# Minibinder replacements against a clostridial PfkB family protein

A tryptophan on a strand, with isoleucines and a leucine nearby, marked the binding site on this target, a carbohydrate kinase PfkB domain-containing protein from Clostridia. All structures and outcomes here were computed from models of the interface, and none was measured.

Target sequence: MRLSNIRDSDLKDYDIICVGDLCADLIIPYGETKRILEIMQKNPACGDKEEVLFRSGGSIGNTAKILGKLEQRPLLIADLTNDQIGDFLKKEMENHGVNMDYSYISDRGSYICIAVLDAENERTMFVWVPPWARLDRFTGDSFPEELFLKPAIVFSSGMVLHDDIESGKAVIEFFKRMKENQSILVFDLNIRAESYGFAEERRALFMEMLEHVDIVLGSGVEEFGQITGKGDLHEAVRALAGKNRCIIARNGKEPVLVQEGFEISSVETETVKPVTTVGAGDTFNAAFLMALRQGYELRQCVSFANKIAAYMISSTEHLAIPDNAQGLLENIGLEKNERR

Starting minibinder, 93 residues: MVDELVKELKEIIREIMKEGNLTEEQKEMLEKLLELLEEEGDEEEKLVILVLVGQFLIPFAKESGNDDIGEPLSKFLDSVFQHFAEYFEEKRK

Co-folded model of the target and the binder:
């Protein structure tokens, strides 16, 4: 199927299916850290308590939650454990309008991402992984037969390819099978080479996934360069070109590169004063998927995603979205400027 | 339940202190942590202390190579995070 045909179909009837990581985040603010250190030194705490936060996280988990907040009613397929952490995460996602009916995947443990904030609100991150946690989070049984009965917008990220090799292959097989029913396959590279490395067996798995993907999302030369071996972002994006493939390459404050087949253009970002960058990529991806489902052109999808991500990074609220996101999207569709 | 976790962490610290390779500075720090765990505090304060101290002990458990220390510490940390989930679920109500 040509990509232009995808954009002409009635995508608004497609479910959005997110497949990937959902974990718990524990945020310990500096005030609590300072207070604990004073207790450890037997010096009574003198300051006010600051709020400790315990909430859902993970790249795909955040994207699904933002889609839920945008009232898109996404379906999430994630690894949940049968324990108090799994129960907490499931309830939190459902409270944000995420369909969790397919997310029960047996596991004996949950990842905990611990952020300890310093006095400048800079984060020190720890990841606790229980020794009994399994990396083979997905199997063929993770994807019930009823999912294949109708097309969907299917979204995942490189996080699922850092699991056990067979788990990653199960997700790739899900993508391959969904492609047979005219589903739209969207994949964020999310390589994180600094955290996971990027050995040849992992690169091969990524390349296999990309053979089936219609839209590739990612950030900077640090991701696109890793997959392609190119040291320049434009060269890396061109190296992934295909007549039925689109590439959306974020680059911080620089314009977002949009490659449709073999043609490259760019979309300007919004200039804002950032409060946080945490979740910016996830917010971008959620807004992009929302616009994609409503049939907007890719450049319009990127323009909308830029506005929603800019709103989030300039807000103090966690994963904030504007009250009238739908109206903002419709205004983008009505623009008459020569920006094409 | 938090009191049981405190007892577990104290036992782990005591097992670490039986290792023959600790410096005097390390022994003194571990004794201070035992004293810290005797102090009163609300549930949230105790849970944060348990996470931070538990994380601090991971290098000691790894250096010992003793599964009788490492496995209980891992189970302890899991229990603490289960309690965080329960605590914040109740707080949400």

The binder faced the site mainly with its third and fourth helices. Each candidate was built on, and compared with, the best design up to that point, called the working design. Residues belong to the binder unless marked as the target's.

## p.Ser74His/p.Phe84Met

On helix 4, Ser74 had touched target Pro131, and Phe84 had rested on target Leu26 and Phe54. Tighter binding was computed for this candidate, which became the working design.

His74 kept the proline contact, reached target Trp132 and hydrogen-bonded to target Trp128, while Met84 kept both partners. The polar ring plausibly suited this tryptophan-rich edge, though neither replacement was tried alone.

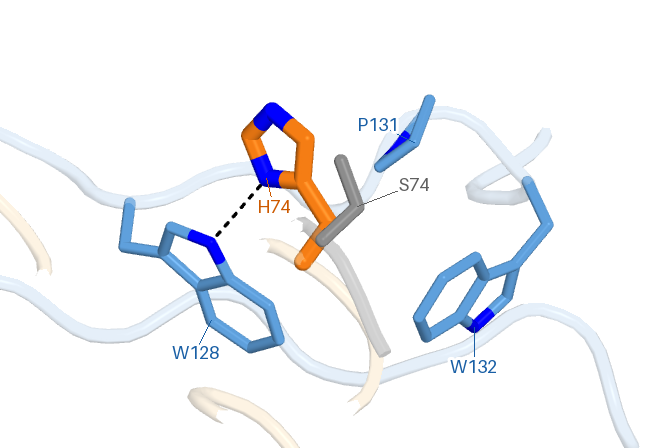
The p.Ser74His replacement beside target Trp128, Pro131 and Trp132, with the old side chain gray, the new one orange and target residues blue. These views use one predicted model apiece and draw its polar contacts as dashes; the discussion ignores those that don't recur across predictions.

## p.Leu36Val/p.Glu44Met/p.Lys91Leu

Leu36, on helix 2, had contacted target Ile36 and Ile39. Glu44, on helix 3, had touched target Val52 and hydrogen-bonded to its backbone, and Lys91, on helix 4, had grazed target Glu51. The variant's predicted interaction lost strength against the working design.

Val36 lay against target Arg35 and Ile39, and Leu91 had no lasting partner. Met44 still touched the valine but lacked the hydrogen bond, a possible cause of the decline.

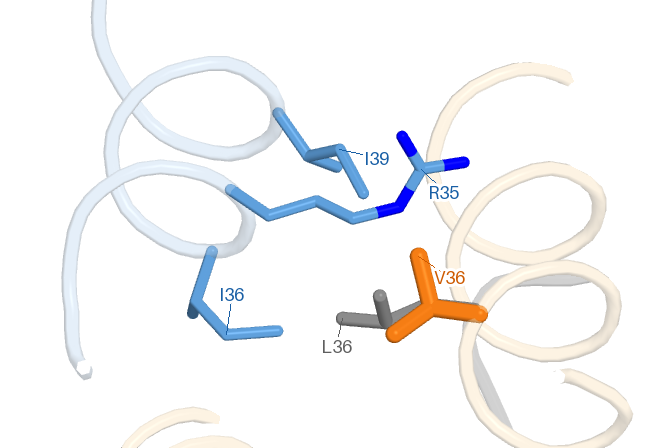
The p.Leu36Val replacement with target Arg35, Ile36 and Ile39.

## p.Glu39Asp/p.Met84Arg

Glu39, in a loop, had formed a salt bridge with target Arg35, and Met84 had covered target Leu26 and Phe54. With these replacements, the modelled interaction was severely undermined.

No reliable bound arrangement emerged. Forcing a charge onto a hydrophobic patch was the likelier problem, although the shorter acid at 39 may have contributed.

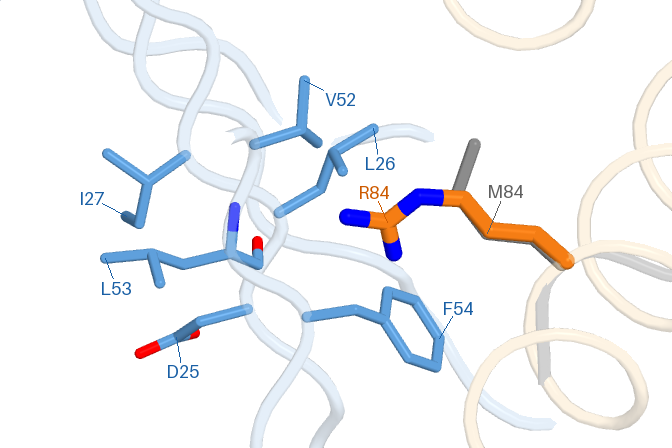
The p.Met84Arg replacement, laid onto the earlier design's pose, near target Leu26, Val52 and Phe54.

## p.Phe88Tyr/p.Glu89Gln

Late in helix 4, Phe88 had met target Val52, Phe54 and Phe88, while Glu89 had paired with target Lys91. The predicted verdict was neutral for binding, and the working design stood.

Tyr88 retained only target Phe54. Gln89 gave up the salt bridge but touched target Phe88 and Lys91, so the charge pair appeared dispensable.

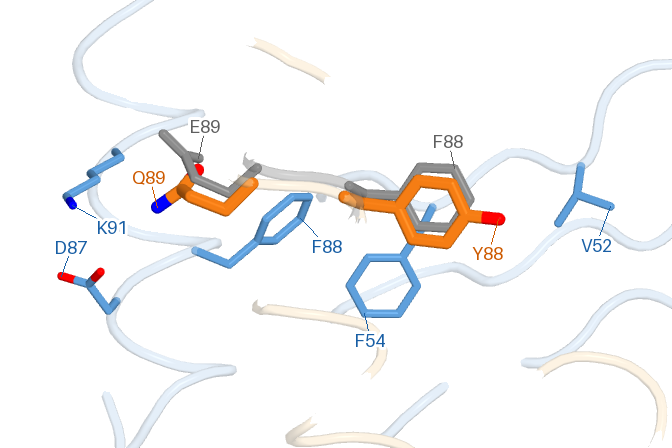
The p.Phe88Tyr/p.Glu89Gln replacements with target Val52, Phe54, Phe88 and Lys91.

## p.Lys32Glu/p.Phe81Pro

Lys32, on helix 2, had touched target Ile39, and Phe81, midway along helix 4, had sat on target Ile112 and Trp128. Much weaker binding was computed for the pair.

Glu32 found a salt bridge with target Lys42. Pro81 touched target Ile85 and Ile112 but left the tryptophan, and His74 lost its hydrogen bond. Proline probably hurt both by removing a large ring and by straining the helix.

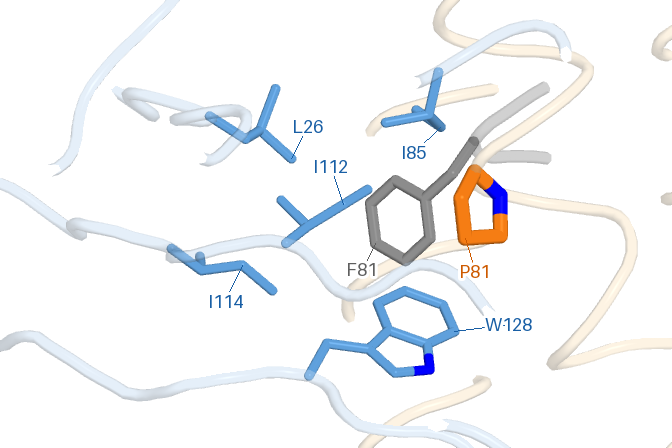
The p.Phe81Pro replacement with target Ile85, Ile112 and Trp128.

## p.Lys32Arg/p.Phe88Tyr

Lys32 had leaned on target Ile39, and Phe88 on target Val52, Phe54 and Phe88. This variant was predicted to keep roughly the strength of the working design and was not adopted.

Arg32 preserved both charge and contact. Tyr88 again held only target Phe54, perhaps the one partner that mattered there.

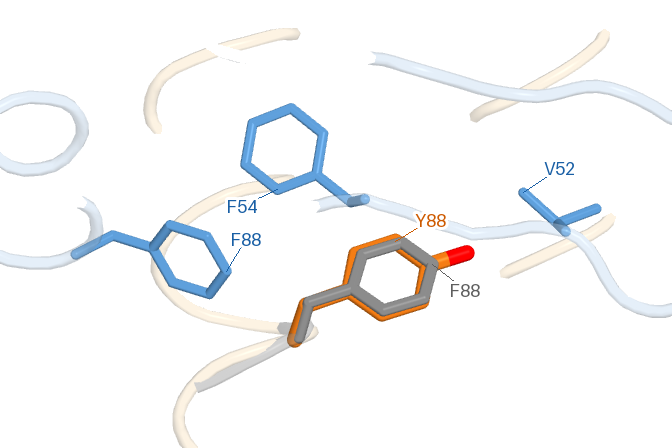
The p.Phe88Tyr replacement with target Val52, Phe54 and Phe88.

## p.Val53Ala/p.Glu86Gly/p.Phe88Tyr

Val53, on helix 3, had touched target Ile36. On helix 4, Glu86 had hydrogen-bonded to target Gln84, and Phe88 had its three hydrophobic partners. The modelled interaction was essentially undisturbed, leaving the working design in place.

Ala53 and Gly86 only brushed their former partners, suggesting that both positions were peripheral. Tyr88 stayed on target Phe54, though Met84 and Ala85 slipped off it.

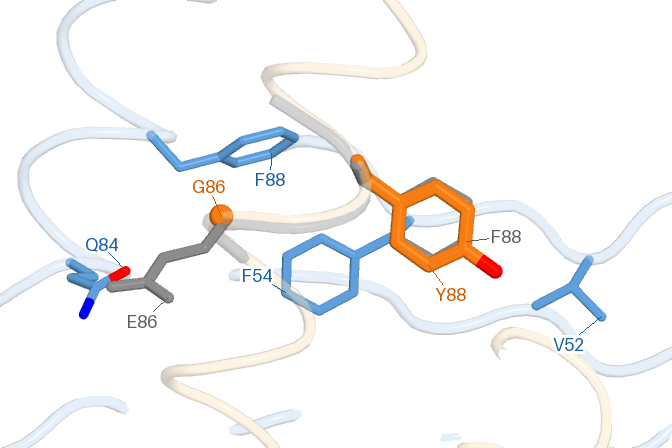
The p.Phe88Tyr/p.Glu86Gly replacements with target Val52, Phe54, Gln84 and Phe88.

## p.Val51Asp/p.Gln82Asn/p.Ala85Ile

Val51, on helix 3, had contacted target Leu26. On helix 4, Gln82 had lain along target Asp83, Gln84 and Ile85, hydrogen-bonding to the first two, and Ala85 had nestled among target Phe54, Gln84, Ile85 and Phe88. The prediction was strongly destabilizing for binding.

The binder could not be placed with confidence. An acid facing leucine, or a branched side chain in alanine's tight space, could each explain that.

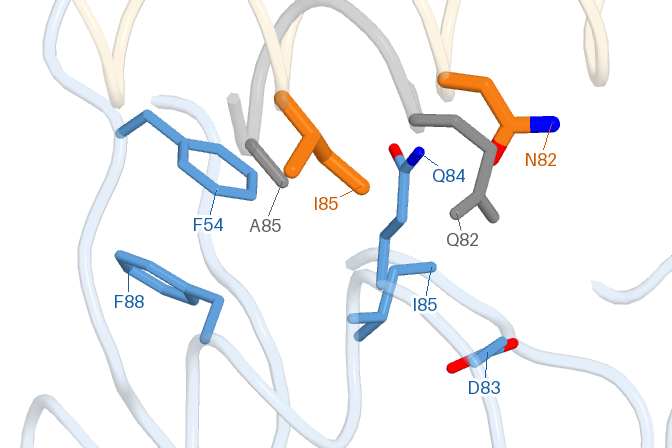
The p.Ala85Ile/p.Gln82Asn replacements with target Phe54, Asp83, Gln84, Ile85 and Phe88.

## p.Gln55Met/p.Phe88Tyr/p.Glu89Met

Gln55, on helix 3, had touched target Ile114 and Trp128. Phe88 had met target Val52, Phe54 and Phe88, and Glu89 had bridged to target Lys91. Computed binding was about unaltered, so nothing was carried forward.

Met55 kept just the isoleucine. Tyr88 held both phenylalanines and hydrogen-bonded to the backbone of target Val52, while Met89 spread over target Asp87, Phe88 and Lys91. Gains and losses may have cancelled.

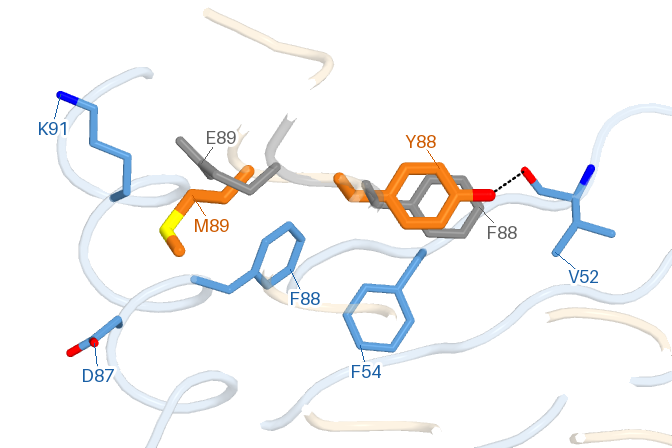
The p.Phe88Tyr/p.Glu89Met replacements with target Val52, Phe54, Asp87, Phe88 and Lys91.

## p.Ala85Val/p.Glu89Arg

Ala85 had been enclosed by target Phe54, Gln84, Ile85 and Phe88, and Glu89 had paired with target Lys91. The predicted interaction fell far below that of the working design.

Val85 kept the same neighbors, but Met84 lost target Phe54 and Arg92 lost packing, as though the extra bulk had propped the helix away. Arg89 bridged to target Asp87 but sat near the like charge of target Lys91, another possible cost.

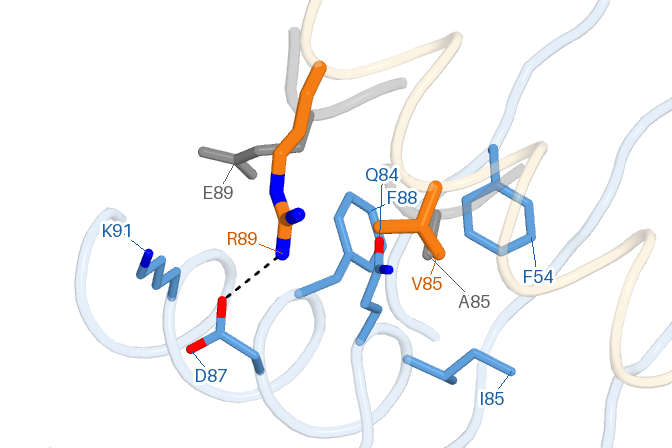
The p.Ala85Val/p.Glu89Arg replacements with target Phe54, Ile85, Asp87, Phe88 and Lys91.

## p.Glu44Asp/p.Glu45His/p.His74Thr

On helix 3, Glu44 had bonded to the backbone of target Val52, and Glu45 had skimmed target Glu32. His74 had engaged target Trp128, Pro131 and Trp132. Together, the replacements undermined the modelled interaction.

His45 gained a hydrogen bond to target Glu32, but Asp44 made no stable contact. Thr74 touched target Pro130 and Trp132 without bonding to target Trp128. The shorter side chains at 44 and 74 probably lacked the necessary reach.

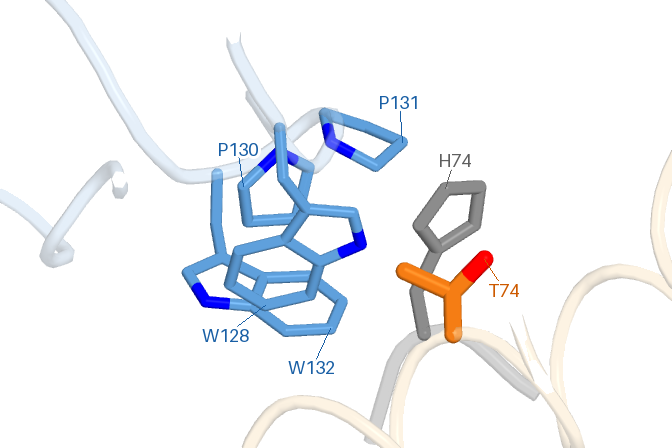
The p.His74Thr replacement with target Trp128, Pro130, Pro131 and Trp132.

## p.Gln55Ile/p.Phe81Leu

Gln55 had contacted target Ile114 and Trp128, and Phe81 had rested on target Ile112 and Trp128. This candidate was predicted to be heavily destabilizing for binding.

Ile55 shifted to target Phe126. Leu81 kept both partners, so a tally of its neighbors did not explain the drop. Leucine may have covered the tryptophan less well than an aromatic ring, or branched Ile55 may have fitted poorly.

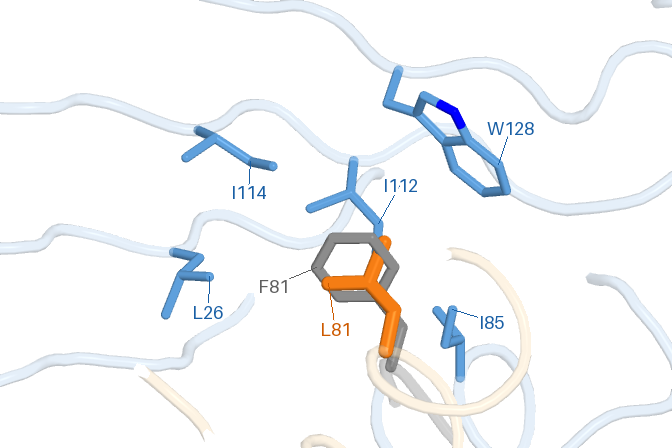
The p.Phe81Leu replacement with target Ile112, Ile114 and Trp128.

## p.Gln55Met/p.Phe88Met

Gln55 had lain against target Ile114 and Trp128, and Phe88 against target Val52, Phe54 and Phe88. Practically unchanged binding was computed, and the working design remained.

Both methionines reproduced those contacts. A flexible, unbranched chain apparently sufficed at either position.

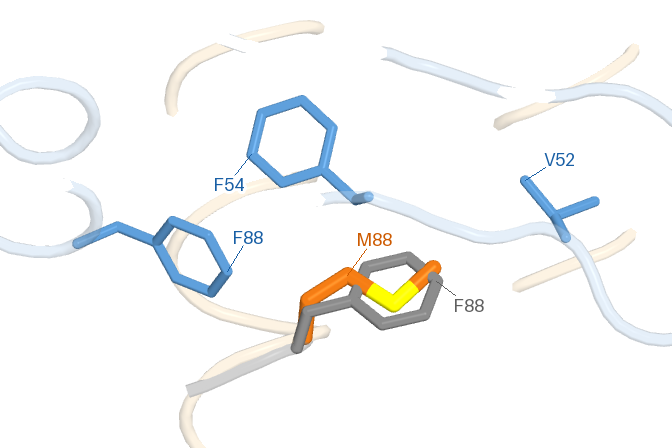
The p.Phe88Met replacement with target Val52, Phe54 and Phe88.

## p.Leu36Val/p.Leu52Phe/p.Gln82Asn

Leu36 had touched target Ile36 and Ile39, and Leu52, on helix 3, target Ile28, Thr33 and Ile36. Gln82 had hydrogen-bonded to target Asp83 and the backbone of target Gln84. The variant's predicted interaction gained strength, and it became the working design.

Val36 withdrew from the interface, while Phe52 lay on target Ile28 and Ile36. Asn82 kept the earlier bonds and added one to the backbone of target Ile85. Glu45 took over from Glu39 in pairing with target Arg35. The larger ring or the compact amide could account for the gain. Val36 and Asn82 had each appeared in a poorer candidate, showing how companions can obscure a replacement's effect.

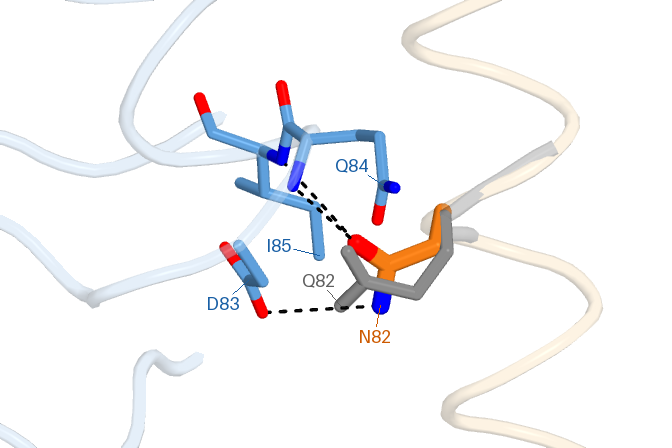
The p.Gln82Asn replacement with target Asp83, Gln84 and Ile85.

## p.Lys32Arg/p.Ala85Ile

Lys32 by now had no persistent partner, whereas Ala85 still fitted among target Phe54, Gln84, Ile85 and Phe88. These replacements badly undermined the modelled interaction.

No trustworthy pose was obtained. Since Arg32 had been tolerated earlier, crowding by Ile85 was the probable cause.

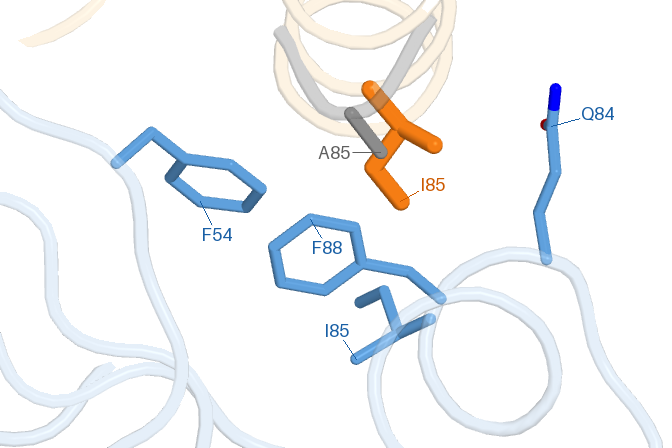
The p.Ala85Ile replacement with target Phe54, Gln84, Ile85 and Phe88.

## p.Asp78Leu/p.Phe88Tyr

Asp78, on helix 4, had touched target Trp128 and Trp132, close to the like charge of target Asp83. Phe88 had met target Val52, Phe54 and Phe88. The predicted verdict was destabilizing for binding.

Leu78 removed the charge clash but lost target Trp132, and Tyr88 held only target Phe54. Polar links from Asp42, Glu44 and Glu45 also vanished. Tyr88 had featured in several neutral candidates, which pointed to Leu78.

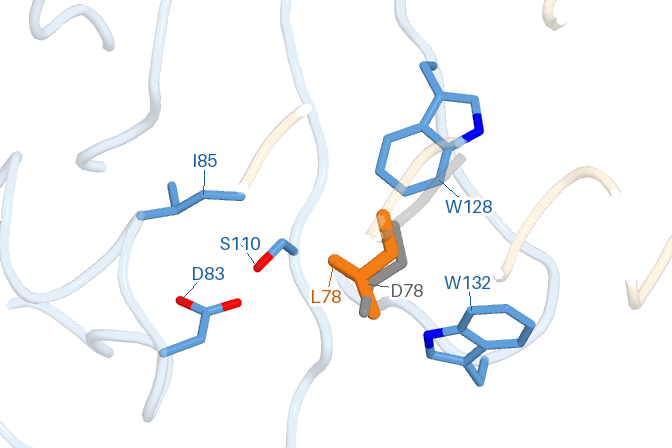
The p.Asp78Leu replacement with target Asp83, Trp128 and Trp132.

## The final design and what the target favors

The best design carried p.Leu36Val/p.Leu52Phe/p.Ser74His/p.Gln82Asn/p.Phe84Met. It was predicted to bind far better than the start, with a confidently modelled interface.

Final sequence: MVDELVKELKEIIREIMKEGNLTEEQKEMLEKLLEVLEEEGDEEEKLVILVFVGQFLIPFAKESGNDDIGEPLHKFLDSVFNHMAEYFEEKRK

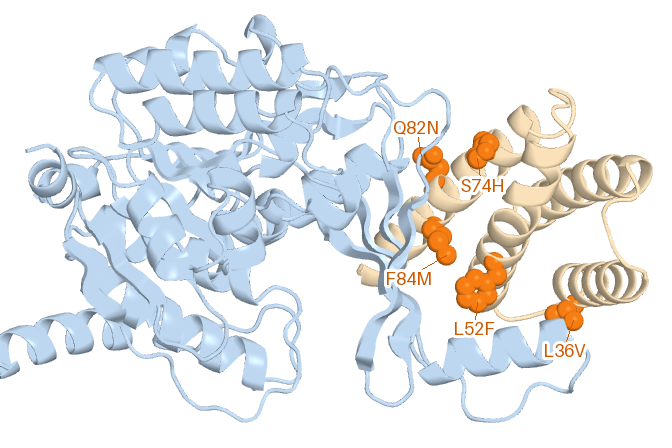
The whole final complex, with the target pale blue, the binder pale orange and side chains that differ from the start as orange spheres.

Replacements always came in groups, so preferences at single positions remain inferences. The predictions favored a hydrophobic center: an aromatic ring at 81 on target Ile112 and Trp128, nonpolar residues at 51 and 84 over target Leu26, and a large one at 52 on target Ile28 and Ile36. Position 85 was best left as alanine.

Around that center, they favored polar side chains of the right reach: histidine at 74 and aspartate at 78 by the target's tryptophans, an amide at 82 along target residues 83 to 85, and glutamate at 44 for the backbone of target Val52. Position 88 accepted phenylalanine, tyrosine or methionine, and 89 did not need its salt bridge.

The features to avoid, on these predictions, were charge at 51 or 84, branched bulk at 85, proline or leucine at 81, and shorter side chains at 44 and 74.